# Nanobody substitutions at a mixed helix and loop site on FliS

The site on flagellar protein FliS from Bacillus sp. FJAT-27225 poses a problem of mixed chemistry. Its helices expose nonpolar methionine, leucine and isoleucine side chains, while adjoining loops present an amide, a carboxylate and polar backbone groups. A binder has to cover the oily surface without stranding those polar groups away from water and other hydrogen bond partners.

Target sequence: MDIETLEELLLGNTGLLISLRMGDGVQQVKVSQIIEVIDHLSEEWAESESIPKKAANLFVDLYAAAYSTLGLYSEEEMIRIEDAVDKIMDSVRKCWSDKTV

Starting nanobody sequence: QVQLQESGGGLVQAGGSLRLSCATSTHLSDILIMAWFRQAPGKEREFVAVLNLDTGATDYANSVKNRFTISRDNAKNTVYLQMNSLKPEDTAVYYCAARPKDQAPGGGVRSLNWGQGTQVTVSS

Folding the sequences together gives this model.
């Protein structure tokens, strides 16, 4: 599991952000895969004072890009998308949380 | 299969405007989503704008928000991209794409109906 796998899951042919923009909604299997990769990367970076610039580039607009698609969907779909994005962002925040002693 | 033809590209000075057109072979009422993508030399194709033809809802890439506007003309079966305040960074081949209402979801960008593209060049 690496940053290139995460990029594919987000922006690839059927990636999360692409699917959201195209009206395909959110797939829970994709959400779970994204969370798993981010949590793994967070553990890999836990002893570091930094994260890769490529990771920062993927994360910086993730929430805003996903949120902006909500107008394309019904209220029921919006709730599912918001829930999925919130869970993903919980994992993203782990990537720069201070290590605990 | 929906056939798409882009037009309206060209050379323009920075700060200028262009309007791109995407003519469709079918009635717009048969299409759920119309979108614009662009591809600069040496870069991957990137999302620009999307219009839901049933609801009228739109979404834009952050880099073009407030400068570009997607719109439609049902009588002409055409979708437009109005591009204002153009920057050299907007230089790319612009593609329109469509998802017909009868197409199953989940096929990704490769399953969309694509046009052939139109070149936009913004000089400094």
């Amino acid at each position: 599991m690496d940053i290139e796998t995460l990029e594919e899951l987000l922006l690839g042919n059927t990636g999360l952000l692409i699917s959201l923009r195209m009206g395909d909604g959110v797939q829970q299997v994709k959400v779970s895969q994204i969370i798993e990769v981010i949590d793994h990367l967070s553990e890999e970076w836990a002893e570091s004072e930094s994260i890769p610039k490529k990771a920062a580039n993927l994360f910086v607009d993730l929430y805003a890009a996903a949120y902006s698609t909500l107008g394309l969907y019904s209220e029921e779909e919006m709730i599912r998308i918001e829930d999925a994005v919130d869970k993903i962002m919980d994992s993203v925040r782990k990537c720069w949380s201070d290590k605990t002693v | 299969q929906v056939q798409l033809q882009e037009s309206g590209g060209g050379l323009v000075q920075a700060g200028g405007s262009l309007r791109l057109s995407c003519a469709t072979s079918t009635h717009l009422s048969d299409i759920l989503i119309m979108a614009w993508f662009r591809q600069a030399p040496g870069k991957e194709r990137e999302f620009v704008a999307v219009l839901n033809l049933d609801t009228g809802a739109t979404d834009y890439a952050n880099s073009v928000k407030n400068r570009f506007t997607i719109s439609r003309d049902n009588a002409k079966n055409t979708v437009y991209l109005q591009m204002n305040s153009l920057k050299p960074e907007d230089t790319a081949v612009y593609y329109c794409a469509a998802r017909p209402k009868d197409q199953a979801p989940g096929g990704g960008v490769r399953s969309l109906n694509w046009g052939q593209g139109t070149q936009v060049t913004v000089s400094s």

All structures and outcomes here are computed predictions, and none has been checked by experiment. Numbering runs sequentially along each chain and follows no antibody scheme.

In the starting model, binder Ile33, Phe37, Phe47 and Leu112 gather around target Met22, while binder Val50 and Ala57 meet target Leu72. Binder Asp59 hydrogen bonds to target Ser68, and the CDR3 loop reaches target Asn13 and Asp24. This design is the first running best.

## Trial 1: aspartate 59 to histidine and proline 105 to histidine

With both histidines, the design ranks far lower. In CDR2, the carboxylate that bonded to target Ser68 is gone, as is the rigid CDR3 proline that lay against target Asp24. The variant has no reliable pose, and either substitution could be responsible.

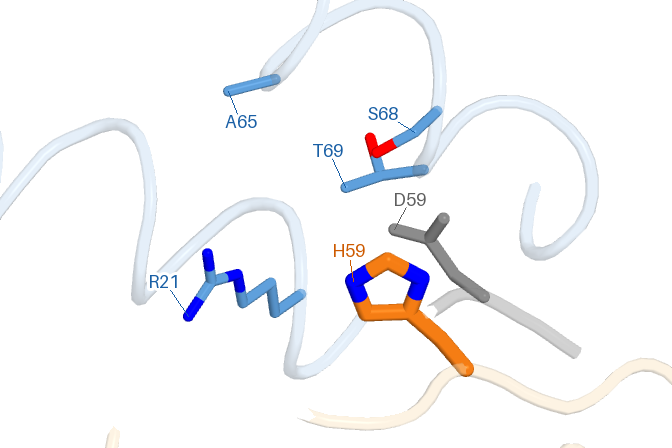
Aspartate 59 to histidine, with the old side chain gray, the new one orange, and target Arg21, Ala65, Ser68 and Thr69 blue. Dashes in these pictures mark polar contacts in a single prediction; the text counts only contacts that most of the models share.

## Trial 2: valine 50 to isoleucine and proline 105 to isoleucine

The two isoleucines make the modelled interaction much weaker. Binder Val50 rested against target Leu72, and isoleucine keeps its nonpolar character while adding a carbon. Crowding there, or loss of the proline's restraint on CDR3, is plausible, but the variant cannot be placed with confidence.

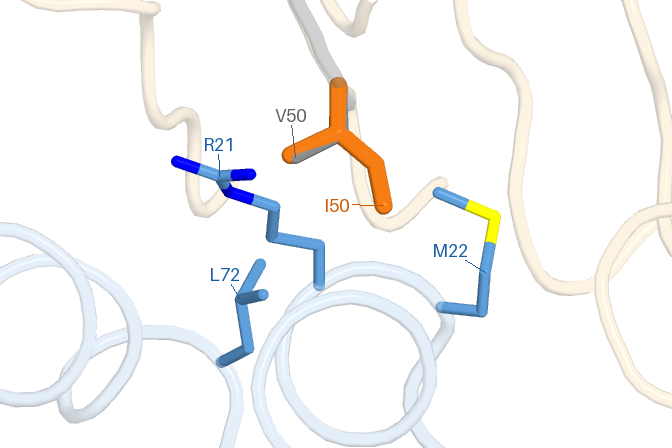
Valine 50 to isoleucine, overlaid on the earlier pose, with target Arg21, Met22 and Leu72.

## Trial 3: aspartate 59 to serine and arginine 99 to methionine

This pair ranks far below the running best. Arg99 in CDR3 formed a salt bridge with target Asp24 and hydrogen bonds to the target backbone at Met22 and Gly23. Methionine cannot supply these, and serine may be too short to reach target Ser68, although the new contacts are uncertain.

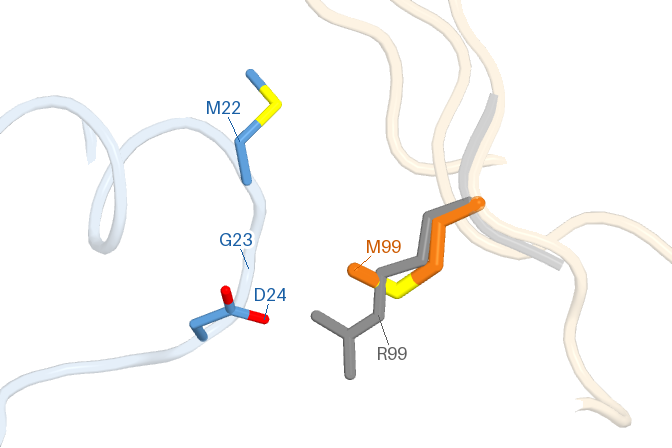
Arginine 99 to methionine, overlaid on the earlier pose, with target Met22, Gly23 and Asp24.

## Trial 4: aspartate 59 to asparagine, glycine 107 to leucine and glycine 108 to arginine

The modelled interaction gets much weaker with these three. Asparagine removes the charge facing target Ser68, and bulky residues replace two CDR3 glycines that only grazed target Asn13, Thr14 and Asp24. No dependable pose emerges, and the effects of charge and bulk cannot be separated.

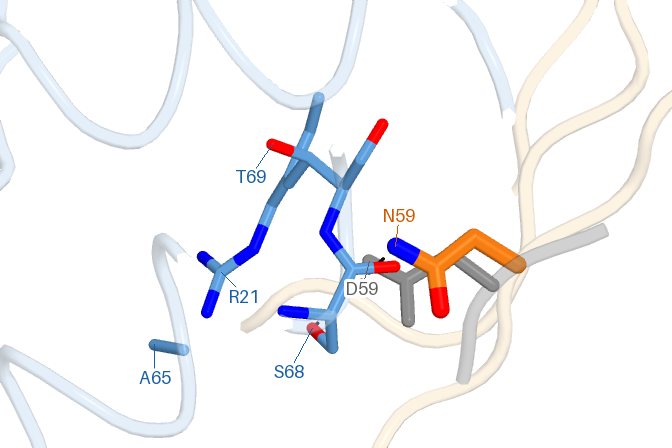
Aspartate 59 to asparagine, with target Arg21, Ala65, Ser68 and Thr69.

## Trial 5: glycine 106 to glutamate

The glutamate variant ranks lower. The backbone of binder Gly106 hydrogen bonded to target Asp24, whereas glutamate holds no lasting contact. The pose shifts, and binder Val109 loses its hydrogen bonds to target Asn13, though some new packing forms on target Ile18 and Met22. A long side chain probably disturbs this stretch of CDR3.

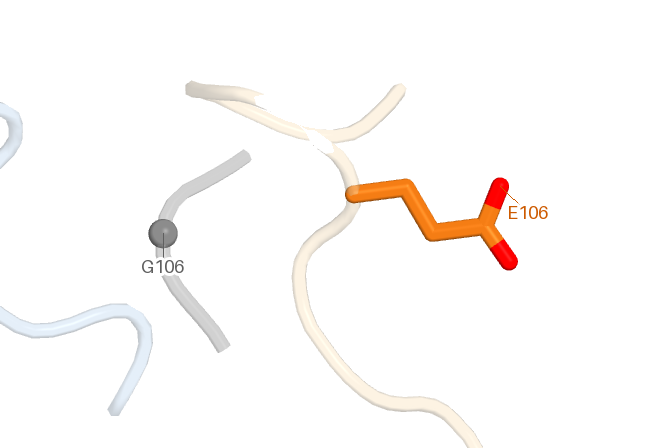
Glycine 106 to glutamate, with the old binder overlaid on the new pose and no target residue near enough to draw.

## Trial 6: glycine 106 to alanine and arginine 110 to lysine

Together these leave the ranking essentially unchanged. Binder Ala106 also gives up the bond to target Asp24, suggesting that this bond is dispensable. Binder Lys110 retains the arginine's packing and backbone hydrogen bond with target Asn13, as might be expected from another long, basic residue.

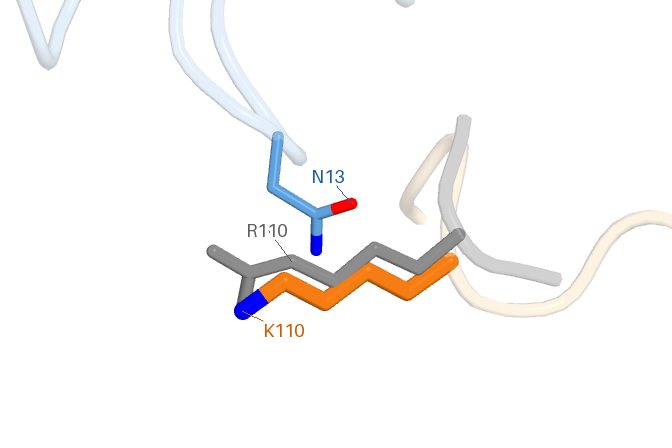
Arginine 110 to lysine, with target Asn13.

## Trial 7: lysine 101 to glutamate, arginine 110 to serine and serine 111 to aspartate

This more acidic CDR3 ranks about level with the running best. Binder Ser110 lets go of target Asn13, and binder positions 101 and 111 have no stable contact before or after. Either the lost contact matters little or the accompanying changes offset it.

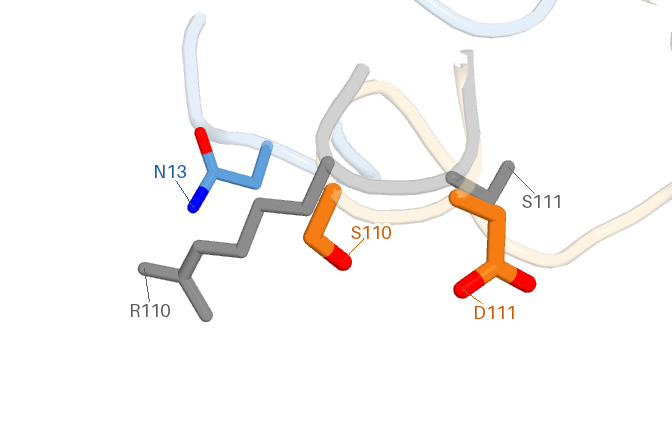
Arginine 110 to serine and serine 111 to aspartate, with target Asn13.

## Trial 8: valine 50 to tyrosine, arginine 99 to tryptophan and arginine 110 to lysine

The combination weakens the modelled interaction. Tryptophan cannot replace the salt bridge to target Asp24, and tyrosine needs more room than valine beside target Leu72. Since the lysine was tolerated in trial 6, the aromatic residues are the likelier cause, but the pose is too uncertain to confirm it.

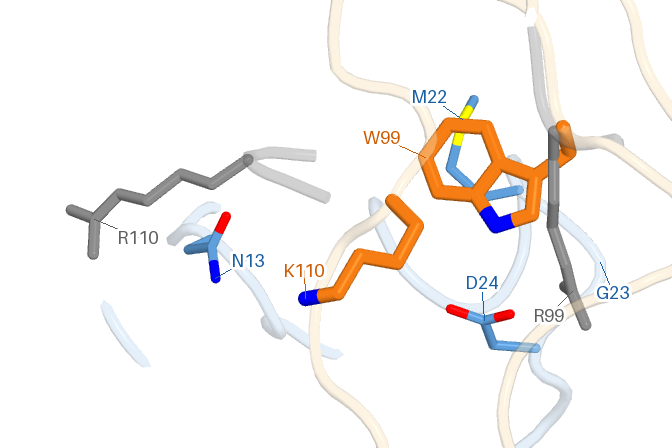
Arginine 99 to tryptophan and arginine 110 to lysine, overlaid on the earlier pose, with target Asn13, Met22, Gly23 and Asp24.

## Trial 9: glycine 106 to glutamine

Glutamine ranks lower than glycine. No trustworthy pose shows what becomes of the backbone bond to target Asp24. Because neutral glutamine and charged glutamate both do harm while alanine was tolerated, size looks a better explanation than charge.

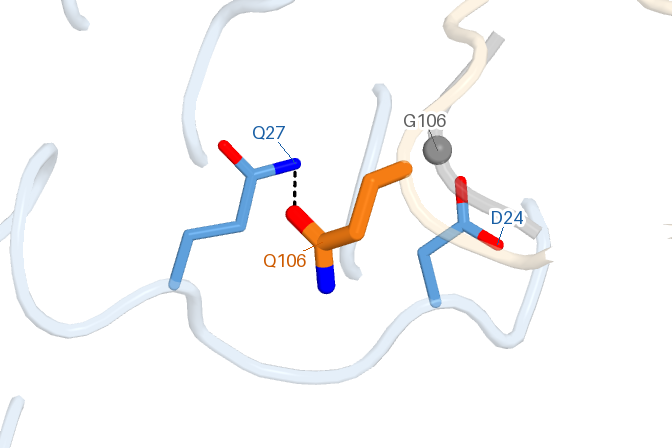
Glycine 106 to glutamine, with target Asp24 and Gln27.

## Trial 10: glycine 107 to glutamate and glycine 108 to serine

The modelled interaction stays about as strong after both substitutions. Where the glycines only skimmed the target, binder Ser108 now hydrogen bonds to target Asp24, while binder Glu107 remains marginal. Binder Val109 loses both hydrogen bonds to target Asn13, so gains and losses may cancel. The starting design remains the running best.

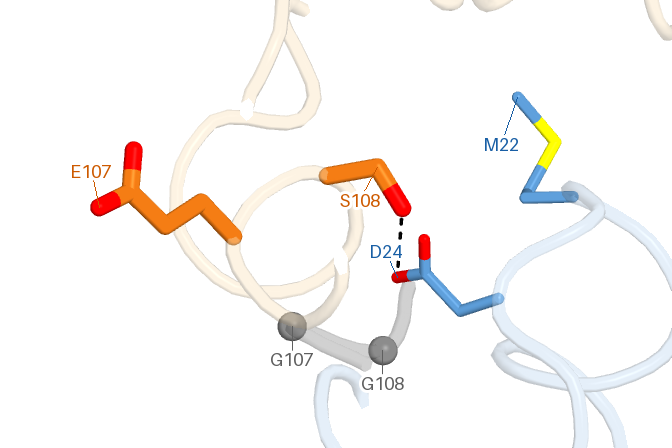
Glycine 107 to glutamate and glycine 108 to serine, with target Met22 and Asp24 and the old binder overlaid on the new pose.

## Trial 11: arginine 110 to glutamate and serine 111 to glutamate

The double glutamate ranks higher and becomes the running best. Binder Glu110 keeps the packing and backbone hydrogen bond with target Asn13, and binder position 111 still makes no persistent contact. The contacts do not explain the gain. Altered charge or loop shape might, but neither substitution can be credited alone.

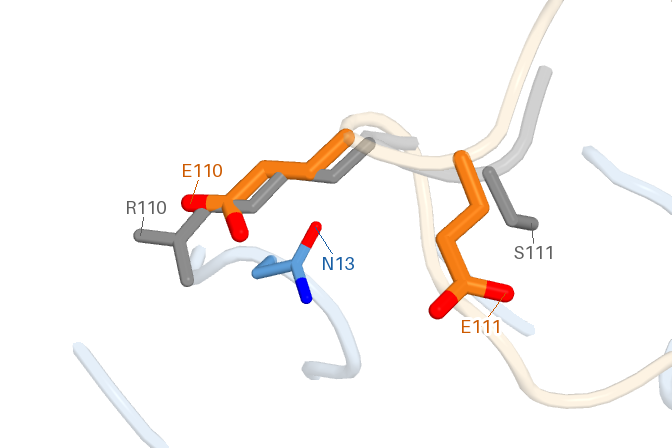
Arginine 110 to glutamate and serine 111 to glutamate, with target Asn13.

## Trial 12: threonine 55 to arginine

Arginine makes the modelled interaction stronger and is carried forward. Thr55 in CDR2 had no regular target partner, whereas Arg55 lies against target Leu72 and Tyr73 and hydrogen bonds to the latter's backbone. Its length probably closes the gap, with the hydrocarbon stem supplying packing and the guanidinium tip a hydrogen bond donor.

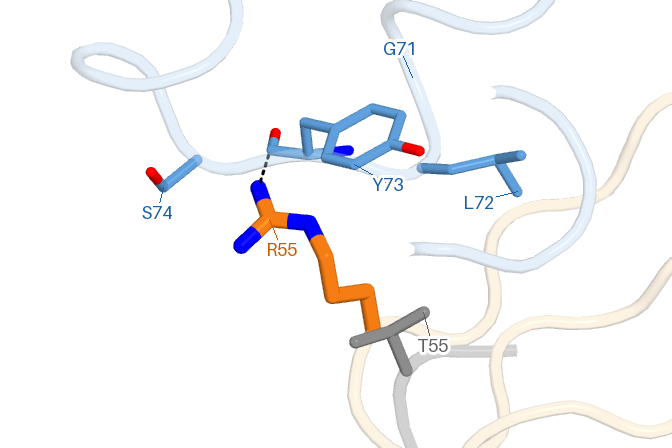
Threonine 55 to arginine, with target Gly71, Leu72, Tyr73 and Ser74.

## Trial 13: valine 50 to isoleucine, aspartate 59 to arginine and proline 105 to threonine

These substitutions send the design far down the ranking. A long cation replaces the compact acid that contacted target Ser68 and Thr69, bulk increases beside target Leu72, and CDR3 loses a proline. Any could contribute, and the variant has no well-defined placement.

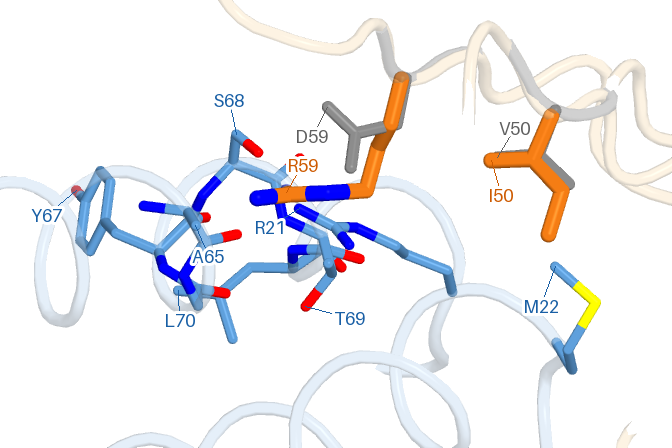
Aspartate 59 to arginine and valine 50 to isoleucine, overlaid on the earlier pose, with target residues including Arg21, Met22, Ser68 and Thr69.

## Trial 14: valine 50 to leucine, aspartate 59 to asparagine and glutamate 110 to tryptophan

A much weaker modelled interaction follows from this set. The original residues contacted target Leu72, Ser68 and Asn13, respectively, and their replacements cannot be positioned reliably. Asparagine at binder position 59 again accompanies a large loss, hinting that the carboxylate matters without isolating it.

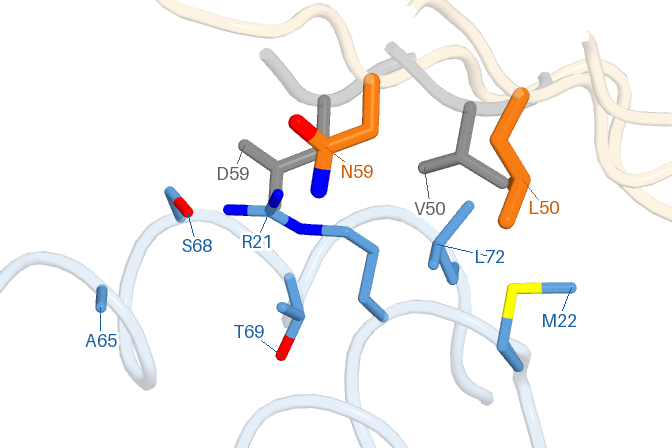
Aspartate 59 to asparagine and valine 50 to leucine, with target residues including Met22, Ser68, Thr69 and Leu72.

## Trial 15: arginine 55 to glutamate and glutamate 110 to glycine

The variant carrying both ranks far lower. Binder Glu55 merely brushes target Leu72 and Ser74, and its carboxylate cannot donate the arginine's hydrogen bond to the target Tyr73 backbone. Binder Gly110 loses its hold on target Asn13. Both losses may contribute.

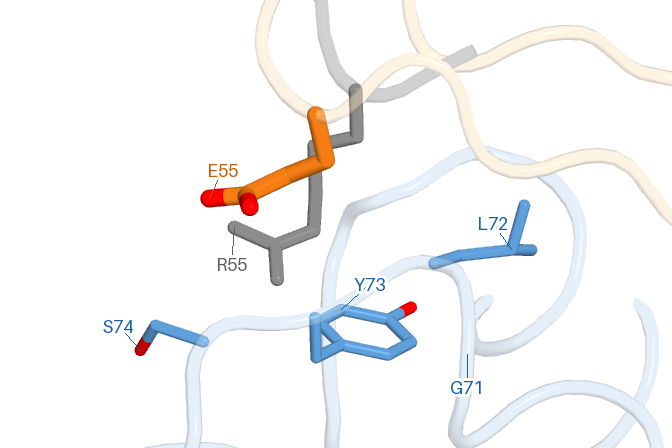
Arginine 55 to glutamate, with target Gly71, Leu72, Tyr73 and Ser74.

## Trial 16: aspartate 30 to serine, asparagine 52 to arginine and aspartate 102 to threonine

The modelled interaction gets stronger, and all three substitutions enter the running best. Arg52 in CDR2 keeps the asparagine's hydrogen bond to the target Leu72 backbone and adds packing against that residue. Binder Asp59 also gains contact with that leucine, while binder Arg55 stops packing there. Binder positions 30 and 102 have no consistent target contact, so Arg52 is the most visible candidate, though removing two negative charges may also help.

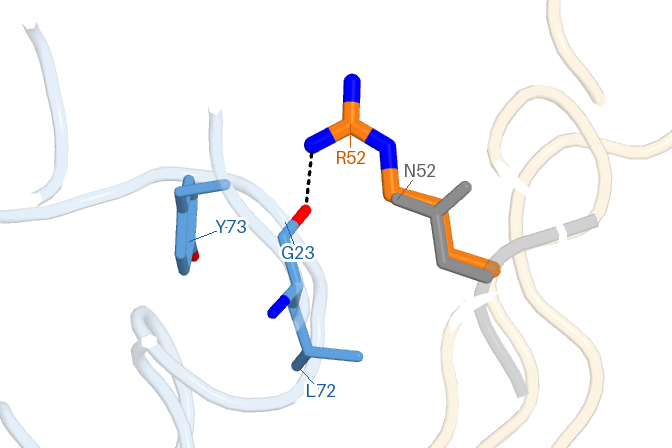
Asparagine 52 to arginine, with target Gly23, Leu72 and Tyr73.

## Trial 17: glycine 108 to leucine

The leucine variant ranks far lower and is not kept. It presses against target Thr14, which the glycine scarcely reached, but binder Val109 and Glu110 each lose a backbone hydrogen bond to target Asn13, even as Glu110 forms a different bond to it. Bulk probably distorts the loop. Similar bonds were lost harmlessly in trials 7 and 10, so the contacts explain the drop only partly.

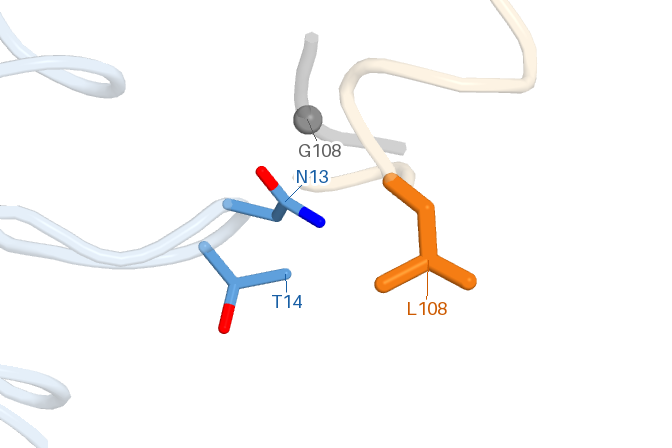
Glycine 108 to leucine, with target Asn13 and Thr14.

## The final design

The overall best is the design from trial 16, which also carries the substitutions from trials 11 and 12. It differs from the starting nanobody by Ser30, Arg52, Arg55, Thr102, Glu110 and Glu111, ranks far higher, and has a confidently predicted interface.

Final sequence: QVQLQESGGGLVQAGGSLRLSCATSTHLSSILIMAWFRQAPGKEREFVAVLRLDRGATDYANSVKNRFTISRDNAKNTVYLQMNSLKPEDTAVYYCAARPKTQAPGGGVEELNWGQGTQVTVSS

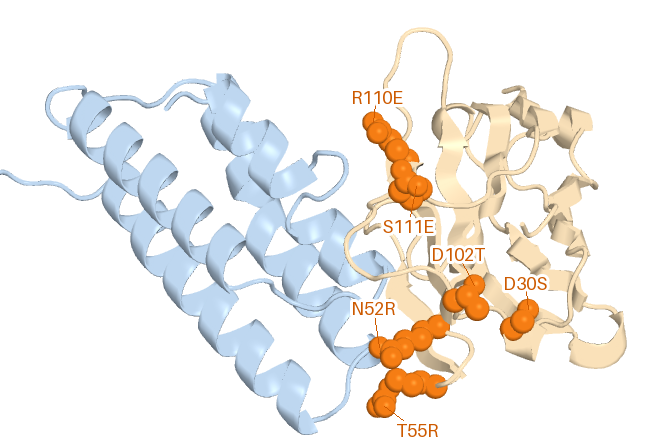
The final complex, with the target pale blue, the binder pale orange and side chains that differ from the start as orange spheres.

## What this target wants from a binder

The predictions favor nonpolar cover from binder Ile33 and Leu112 on target Met22, binder Phe47 on target Arg21, and binder Val50 and Ala57 on target Leu72. Around target Leu72 and Tyr73, they favor long side chains that both pack and donate hydrogen bonds to the backbone. Arginines at binder positions 52 and 55 do this, with only the latter tested alone.

The favored polar contacts are binder Asp59 at target Ser68, binder Arg99 at target Asp24, and the backbone of binder residues 109 and 110 at target Asn13. Glutamates at binder positions 110 and 111 are favored as a pair.

The clearest thing to avoid is bulk at binder positions 106 and 108, where only small residues are tolerated in these models. Every variant replacing binder Val50, Asp59, Arg99 or Pro105 also ranks lower. Those substitutions always come in combinations, so the predictions support keeping all four without establishing that each is essential.